Nanobody variants against the VAC14 homolog

Target, Protein VAC14 homolog: MQIKHVIQTLSQEFALSQHPHSRKGGLIGLAACSIALGKDSGLYLKELIEPVLTCFNDADSRLRYYACEALYNIVKVARGAVLPHFNVLFDGLSKLAADPDPNVKSGSELLDRLLKVFVLGLRLYF

Starting nanobody, numbered sequentially along the chain: QVQLAESGGGLVQPGGSLRLSCSASGGFFSIYDMGWYRQAPGKQRELVASISAGSGRDTNYADSVKGRFTISRDNVEKRVYLEMNNLKPEDTAVYYCNAKYGSSEYWGQGTQVTVSS

Predicted starting complex, target first:
Amino acid sequence: MQIKHVIQTLSQEFALSQHPHSRKGGLIGLAACSIALGKDSGLYLKELIEPVLTCFNDADSRLRYYACEALYNIVKVARGAVLPHFNVLFDGLSKLAADPDPNVKSGSELLDRLLKVFVLGLRLYF
Amino acid sequence: QVQLAESGGGLVQPGGSLRLSCSASGGFFSIYDMGWYRQAPGKQRELVASISAGSGRDTNYADSVKGRFTISRDNVEKRVYLEMNNLKPEDTAVYYCNAKYGSSEYWGQGTQVTVSS
């Protein structure tokens, strides 16, 4: 019933699980939840991005890539609503930009360009 | 910005046990690699134990505490613990909780542990 409870379950029992398949499912589920919420995703943004940012620390490069992909989708849906979290998002992006895995690095470049669109958009209005 | 608060320190006899707790507030929690550091008078702050972000799959311990101390985390309660067993006078120090993500690093105020007869 409560959207926050669904997100917390996807986070705690899936994205933050000790099992890699559960972590992948949680990341996919969080992105899907964000897409389904649409413009309302901004109301739950902290809960949506925290488990994804946690997976940027994953030892498995495939899970780091899935986390980057999930964050891309969440940011794309939430747009400017991500800006209050910019510092932690930039910290996470910086981790992935220095990642030894080239696919993770490439994913981080796409995420970087997306975030800059929203930052540049703010500059153009002010 | 996360705020960290340690508790559970105190005076204990050699061979005794203590459990330190670190609570986090005001920010994210699961994203952080967490650690316990200690600093005895006149010495440099040293890593005691660390636990990786998320489920805490990776732990690391200083050689001097290996087998006696156990670090753990609870992402629901937003706490990190240090179980300290078979305490020795050499473990006497102020113990600090630490959180790291990317270039960001946060410290608690510390809790005193004194091991003495």

All structures and binding changes described here are computed predictions, and none has been checked by measurement.

1. Ser55Gly removes the side chain of a CDR2 serine that rests against Gln18, in a loop of the target. The edit is predicted to be harmless, with no clear gain either. Gly55 makes no consistent contact with the target, so the serine's contact probably contributes little. The starting design remains the current lead.

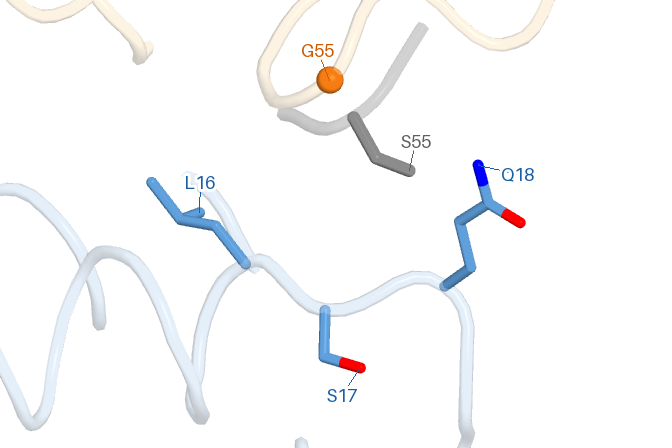
Ser55Gly beside target Leu16, Ser17 and Gln18, with the old side chain in gray, the new residue in orange and target residues in blue. Only one of the repeated predictions is pictured each time, with dashes for its possible hydrogen bonds; only those that persist from model to model count as bonds in the text.

2. Ile31Thr changes a CDR1 residue that packs against Glu50, Leu53 and Thr54 on a target helix, while its backbone hydrogen-bonds to target Thr54 and Asn57. Predicted affinity falls sharply, and the edit is dropped. The variant has no reliable modelled binding pose. Threonine keeps the branch at the beta carbon but is smaller and more polar, which suggests that this site needs isoleucine's hydrophobic bulk against target Leu53.

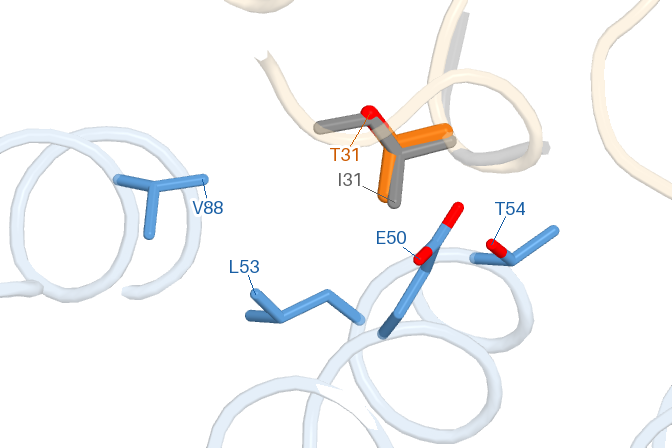
Ile31Thr with target Glu50, Leu53, Thr54 and Val88.

3. Gly54Glu adds an acidic side chain in CDR2, where the glycine only grazes target Leu16 and Thr54. This is predicted to be very harmful, and the lead keeps its glycine. No dependable pose emerges, so the cause is uncertain. Glutamate may be too large for the space, may be repelled by target Glu50, or may disfavor a loop shape that glycine allows.

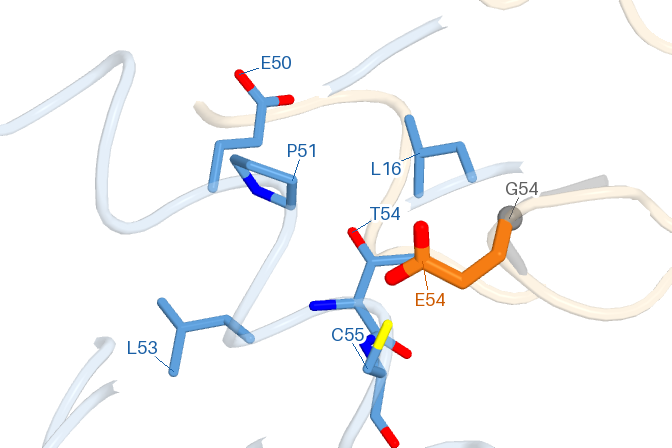
Gly54Glu laid onto the earlier design's pose, near target Leu16, Glu50, Leu53 and Thr54.

4. Ser30Thr adds a methyl group to a CDR1 serine that lies against target Leu16. The serine's backbone hydrogen-bonds to target Glu50 and Thr54, and its hydroxyl to Thr54. The edit is predicted to strengthen binding, and this variant becomes the current lead. Thr30 gives up the packing on Leu16, but keeps the hydrogen bonds and adds one from its side chain to Glu50. Its branch may hold the hydroxyl and the surrounding backbone in a better orientation toward the helix.

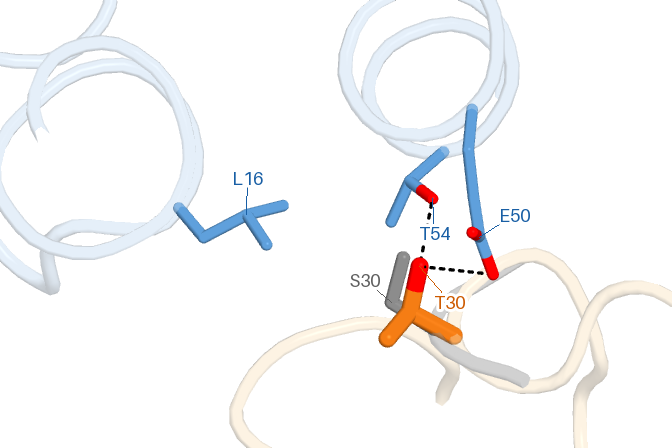
Ser30Thr with target Leu16, Glu50 and Thr54.

5. Thr30Gln puts a longer polar side chain in place of the threonine, which bonds to target Glu50 and Thr54 through both backbone and hydroxyl. Predicted affinity drops steeply, so Thr30 stays. The variant cannot be placed on the target with confidence. Glutamine can form hydrogen bonds, but its amide is probably too far from the backbone to replace a hydroxyl held so close to the helix.

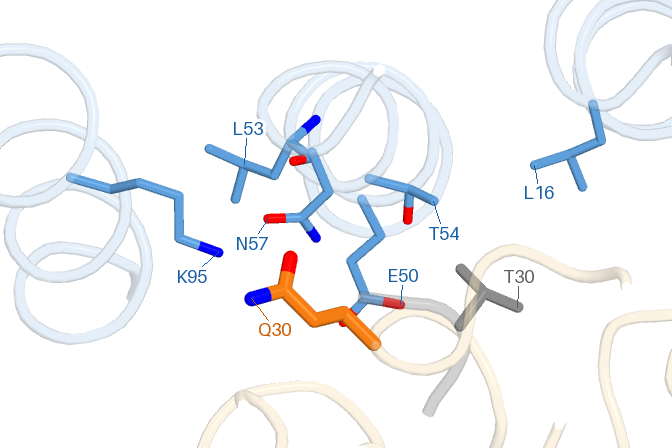
Thr30Gln with target residues including Leu16, Glu50, Leu53 and Thr54.

6. Ile31Leu swaps in an isomer of the CDR1 residue that packs on target Glu50, Leu53 and Thr54 and makes backbone bonds to Thr54 and Asn57. The swap is predicted to weaken binding greatly and is not kept. Leu31 still meets Leu53 and Thr54, but loses the Glu50 contact and the backbone bonds. Elsewhere, binder Ala53 leaves target Asn57, and binder Tyr101 loses its packing and hydrogen bond with target Leu53. Moving the branch one carbon outward seems to unsettle the neighboring loops, so hydrophobicity alone appears insufficient here.

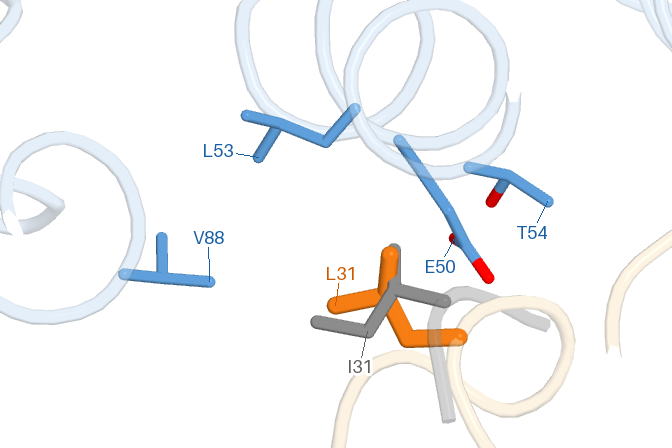
Ile31Leu with target Glu50, Leu53, Thr54 and Val88.

7. Phe29Gly strips the ring from a CDR1 residue whose only contact is a backbone hydrogen bond to target Glu50. A large fall in affinity is predicted, and the lead is unchanged. The variant has no trustworthy pose. Glycine could make the same backbone bond, so the contacts do not explain the loss. The ring may brace CDR1 from within the nanobody, whereas glycine would leave the loop more flexible.

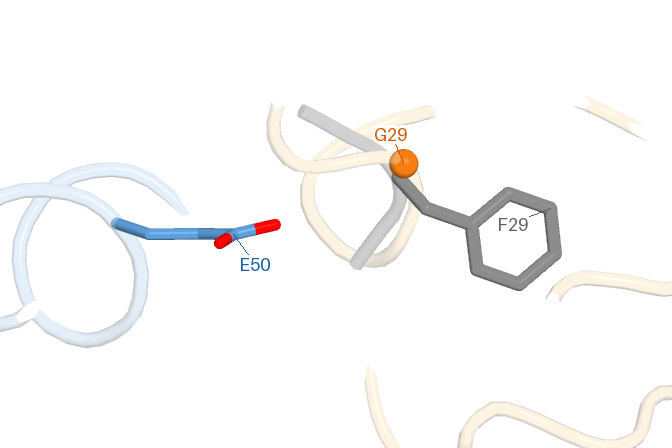
Phe29Gly laid onto the earlier design's pose, beside target Glu50.

8. Thr30Met exchanges the CDR1 hydroxyl that bonds to target Glu50 and Thr54 for a long, flexible, nonpolar side chain. It is predicted to be strongly harmful and is not carried forward. The modelled complex has no well-defined arrangement. Methionine and glutamine differ in polarity yet fare alike, which points to their length and the missing hydroxyl as likely causes.

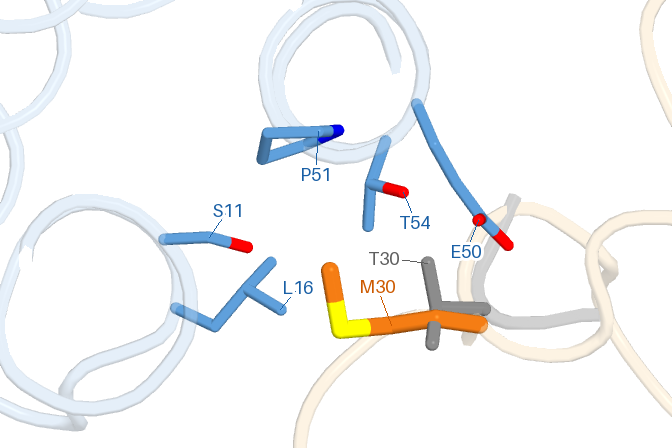
Thr30Met laid onto the earlier design's pose, with target residues including Leu16, Glu50 and Thr54.

9. Phe28Glu replaces a CDR1 ring that lies across target Lys46, Ile49, Glu50, Leu53 and Val88. Predicted binding weakens severely, and Phe28 is retained. No reliable pose is found. Although glutamate could in principle pair with Lys46, it would bring a charge onto a largely hydrophobic patch and next to Glu50. Losing the ring's broad packing probably adds to the cost.

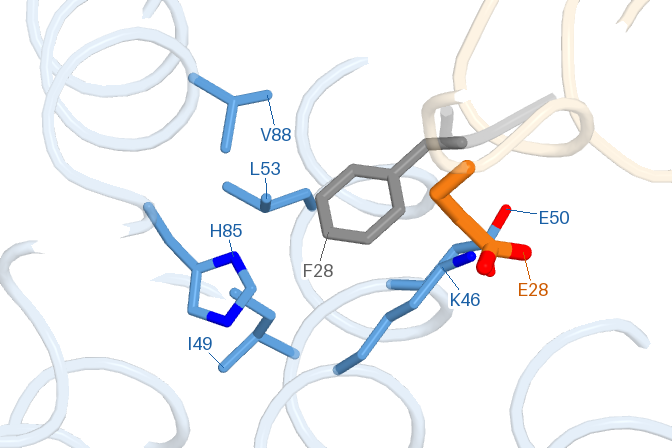
Phe28Glu laid onto the earlier design's pose, with target Lys46, Ile49, Glu50, Leu53, His85 and Val88.

10. Ser103Arg introduces a long, basic side chain in CDR3, where the serine hydrogen-bonds to target Asp91. Predicted affinity rises, and the variant, which also carries Thr30, becomes the current lead. Arg103 loses the hydrogen bond and only brushes target Phe90, Asp91 and Ser94, so direct contacts do not account for the gain. A looser attraction to the acidic Asp91 is plausible, but no salt bridge is modelled.

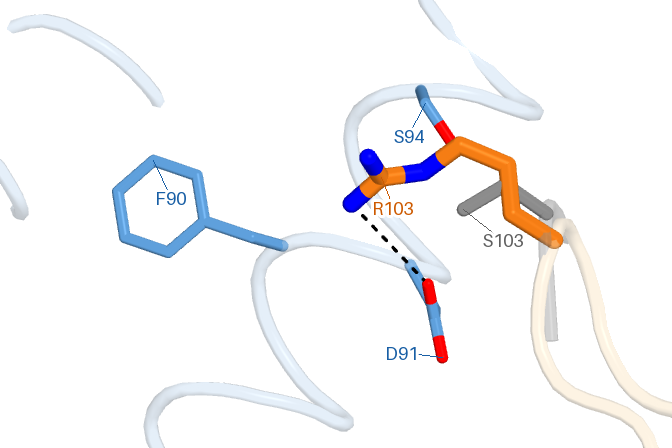
Ser103Arg with target Phe90, Asp91 and Ser94.

11. Tyr101Phe removes the hydroxyl from a CDR3 tyrosine that hydrogen-bonds to the backbone of target Leu53 and packs against Leu53, Val88, Asp91, Gly92 and Lys95. The edit is predicted to be helpful and joins Thr30 and Arg103 in the current lead. Phe101 touches the same residues without the hydrogen bond. The ring therefore seems to be what matters, and the bond may not have repaid the cost of taking a hydroxyl out of water.

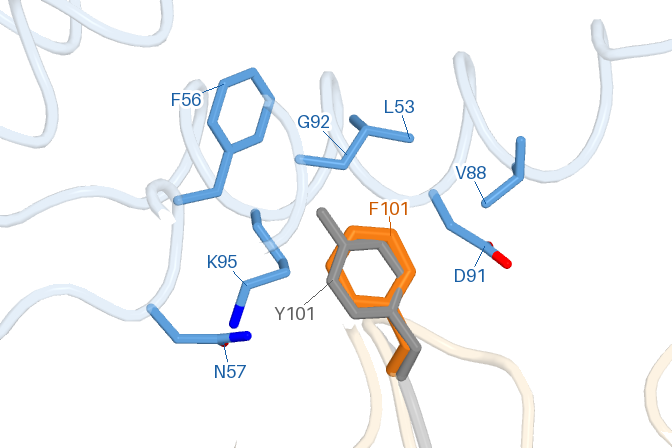
Tyr101Phe with target residues including Leu53, Val88, Asp91, Gly92 and Lys95.

12. Thr30Leu places a branched hydrophobic side chain at the CDR1 threonine. In the current lead, Thr30 bonds to target Glu50 and Thr54 through its backbone, but only to Thr54 through its hydroxyl. The edit is predicted to weaken binding, and the threonine stays. Leu30 packs against target Leu16, Glu50 and Thr54 and keeps the backbone bond to Glu50. However, both it and binder Ile31 lose their hydrogen bonding to Thr54. The added packing apparently cannot make up for that, consistent with a preference for a short side chain bearing a hydroxyl.

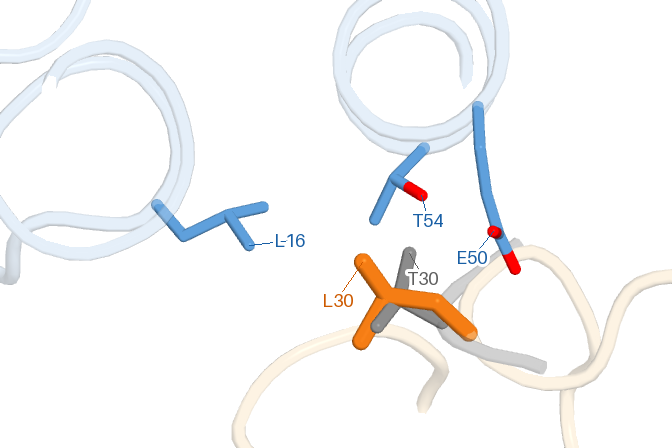
Thr30Leu with target Leu16, Glu50 and Thr54.

13. Ile31Leu is now made alongside Arg103 and Phe101. The isoleucine still packs on target Glu50, Leu53 and Thr54, with backbone bonds to Thr54 and Asn57. Predicted affinity falls a long way, and the edit is discarded. This time Leu31 keeps its backbone bonds and its packing on Leu53 and Thr54, but it loses Glu50, and binder Thr30 loses its backbone bond to Thr54. In both settings leucine gives up the Glu50 contact and disturbs other binder residues, which suggests that isoleucine's exact shape matters.

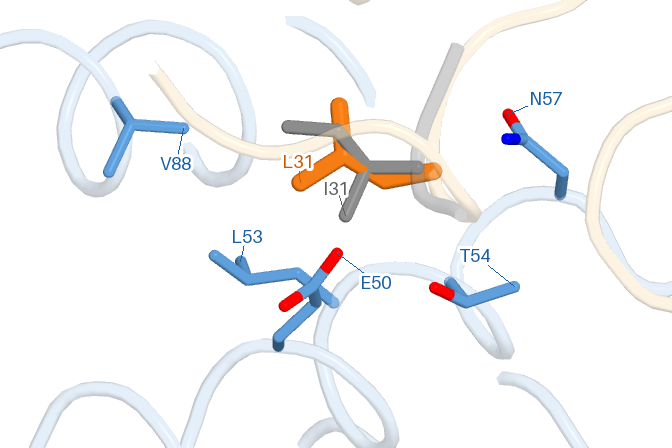
Ile31Leu with target Glu50, Leu53, Thr54, Asn57 and Val88.

14. Phe28Glu is applied to the current lead, where the CDR1 ring covers target Lys46, Ile49, Glu50 and Val88. The edit is predicted to be highly harmful and is left out. As in variant 9, no convincing pose results. The CDR3 edits do not appear to offset trading an aromatic ring for an acid on this patch.

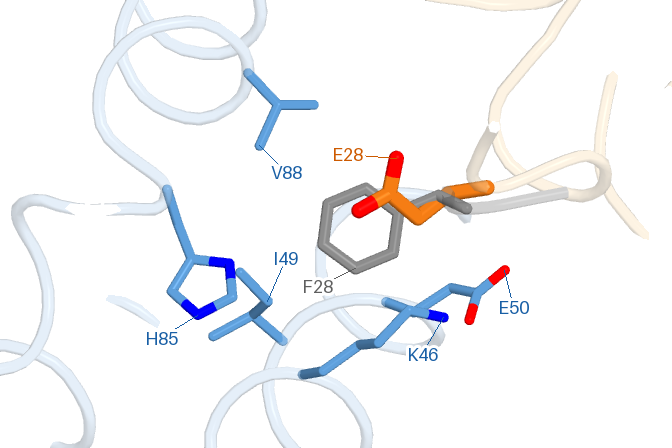
Phe28Glu laid onto the earlier design's pose, with target Lys46, Ile49, Glu50, His85 and Val88.

15. Phe29Gly is made in the same lead, where the phenylalanine still reaches the target only through its backbone bond to Glu50. Binding is predicted to become much weaker, so Phe29 remains. The pose is again unresolved. The repeated loss is consistent with a role in shaping CDR1, although the contacts cannot establish this.

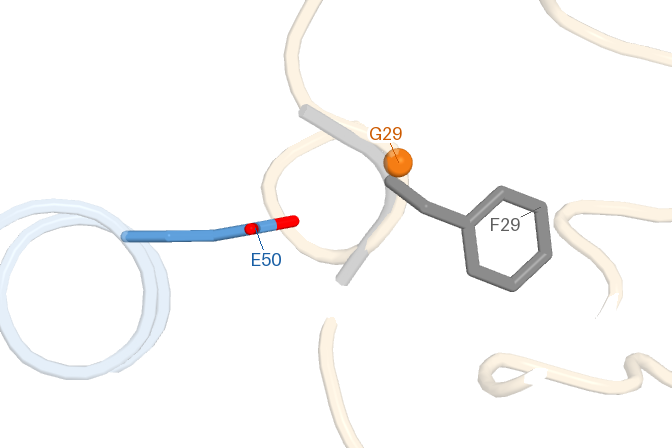
Phe29Gly laid onto the earlier design's pose, beside target Glu50.

The best design overall is variant 11, Ser30Thr/Tyr101Phe/Ser103Arg. It has a confidently modelled interface and is predicted to bind far more strongly than the starting nanobody.

Final sequence: QVQLAESGGGLVQPGGSLRLSCSASGGFFTIYDMGWYRQAPGKQRELVASISAGSGRDTNYADSVKGRFTISRDNVEKRVYLEMNNLKPEDTAVYYCNAKFGRSEYWGQGTQVTVSS

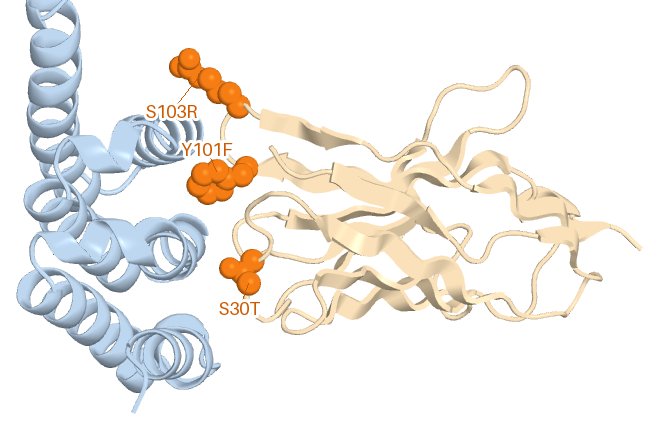
The whole final complex, with the target in pale blue, the binder in pale orange and the side chains that differ from the start as orange spheres.

Against this target, the predictions favor a CDR1 fitted closely to the helical surface from target Lys46 to Asn57. That means Phe28 over target Ile49 and Val88, Phe29 as a probable support for the loop, and Ile31 against target Leu53. Binder position 30 does best with a short hydroxyl-bearing side chain that reaches target Thr54, with threonine ahead of serine. The CDR1 backbone bonds to target Glu50, Thr54 and Asn57 appear worth preserving.

In CDR3, the predictions favor a nonpolar aromatic ring at position 101, among target Leu53, Val88 and Gly92. They also prefer arginine to serine at 103, near target Asp91, to which binder Ser104 remains hydrogen-bonded. In CDR2, the Ser55 side chain appears dispensable. Binder Arg57 and Lys78 sit near like charges on target Arg23 and Lys46, respectively, and the effect of changing them is untested.

The predictions argue against glutamate at binder position 28 or 54, glycine at 29, and side chains larger than threonine at 30. They also disfavor threonine or leucine at 31, where even an isomer of isoleucine carries a large predicted cost.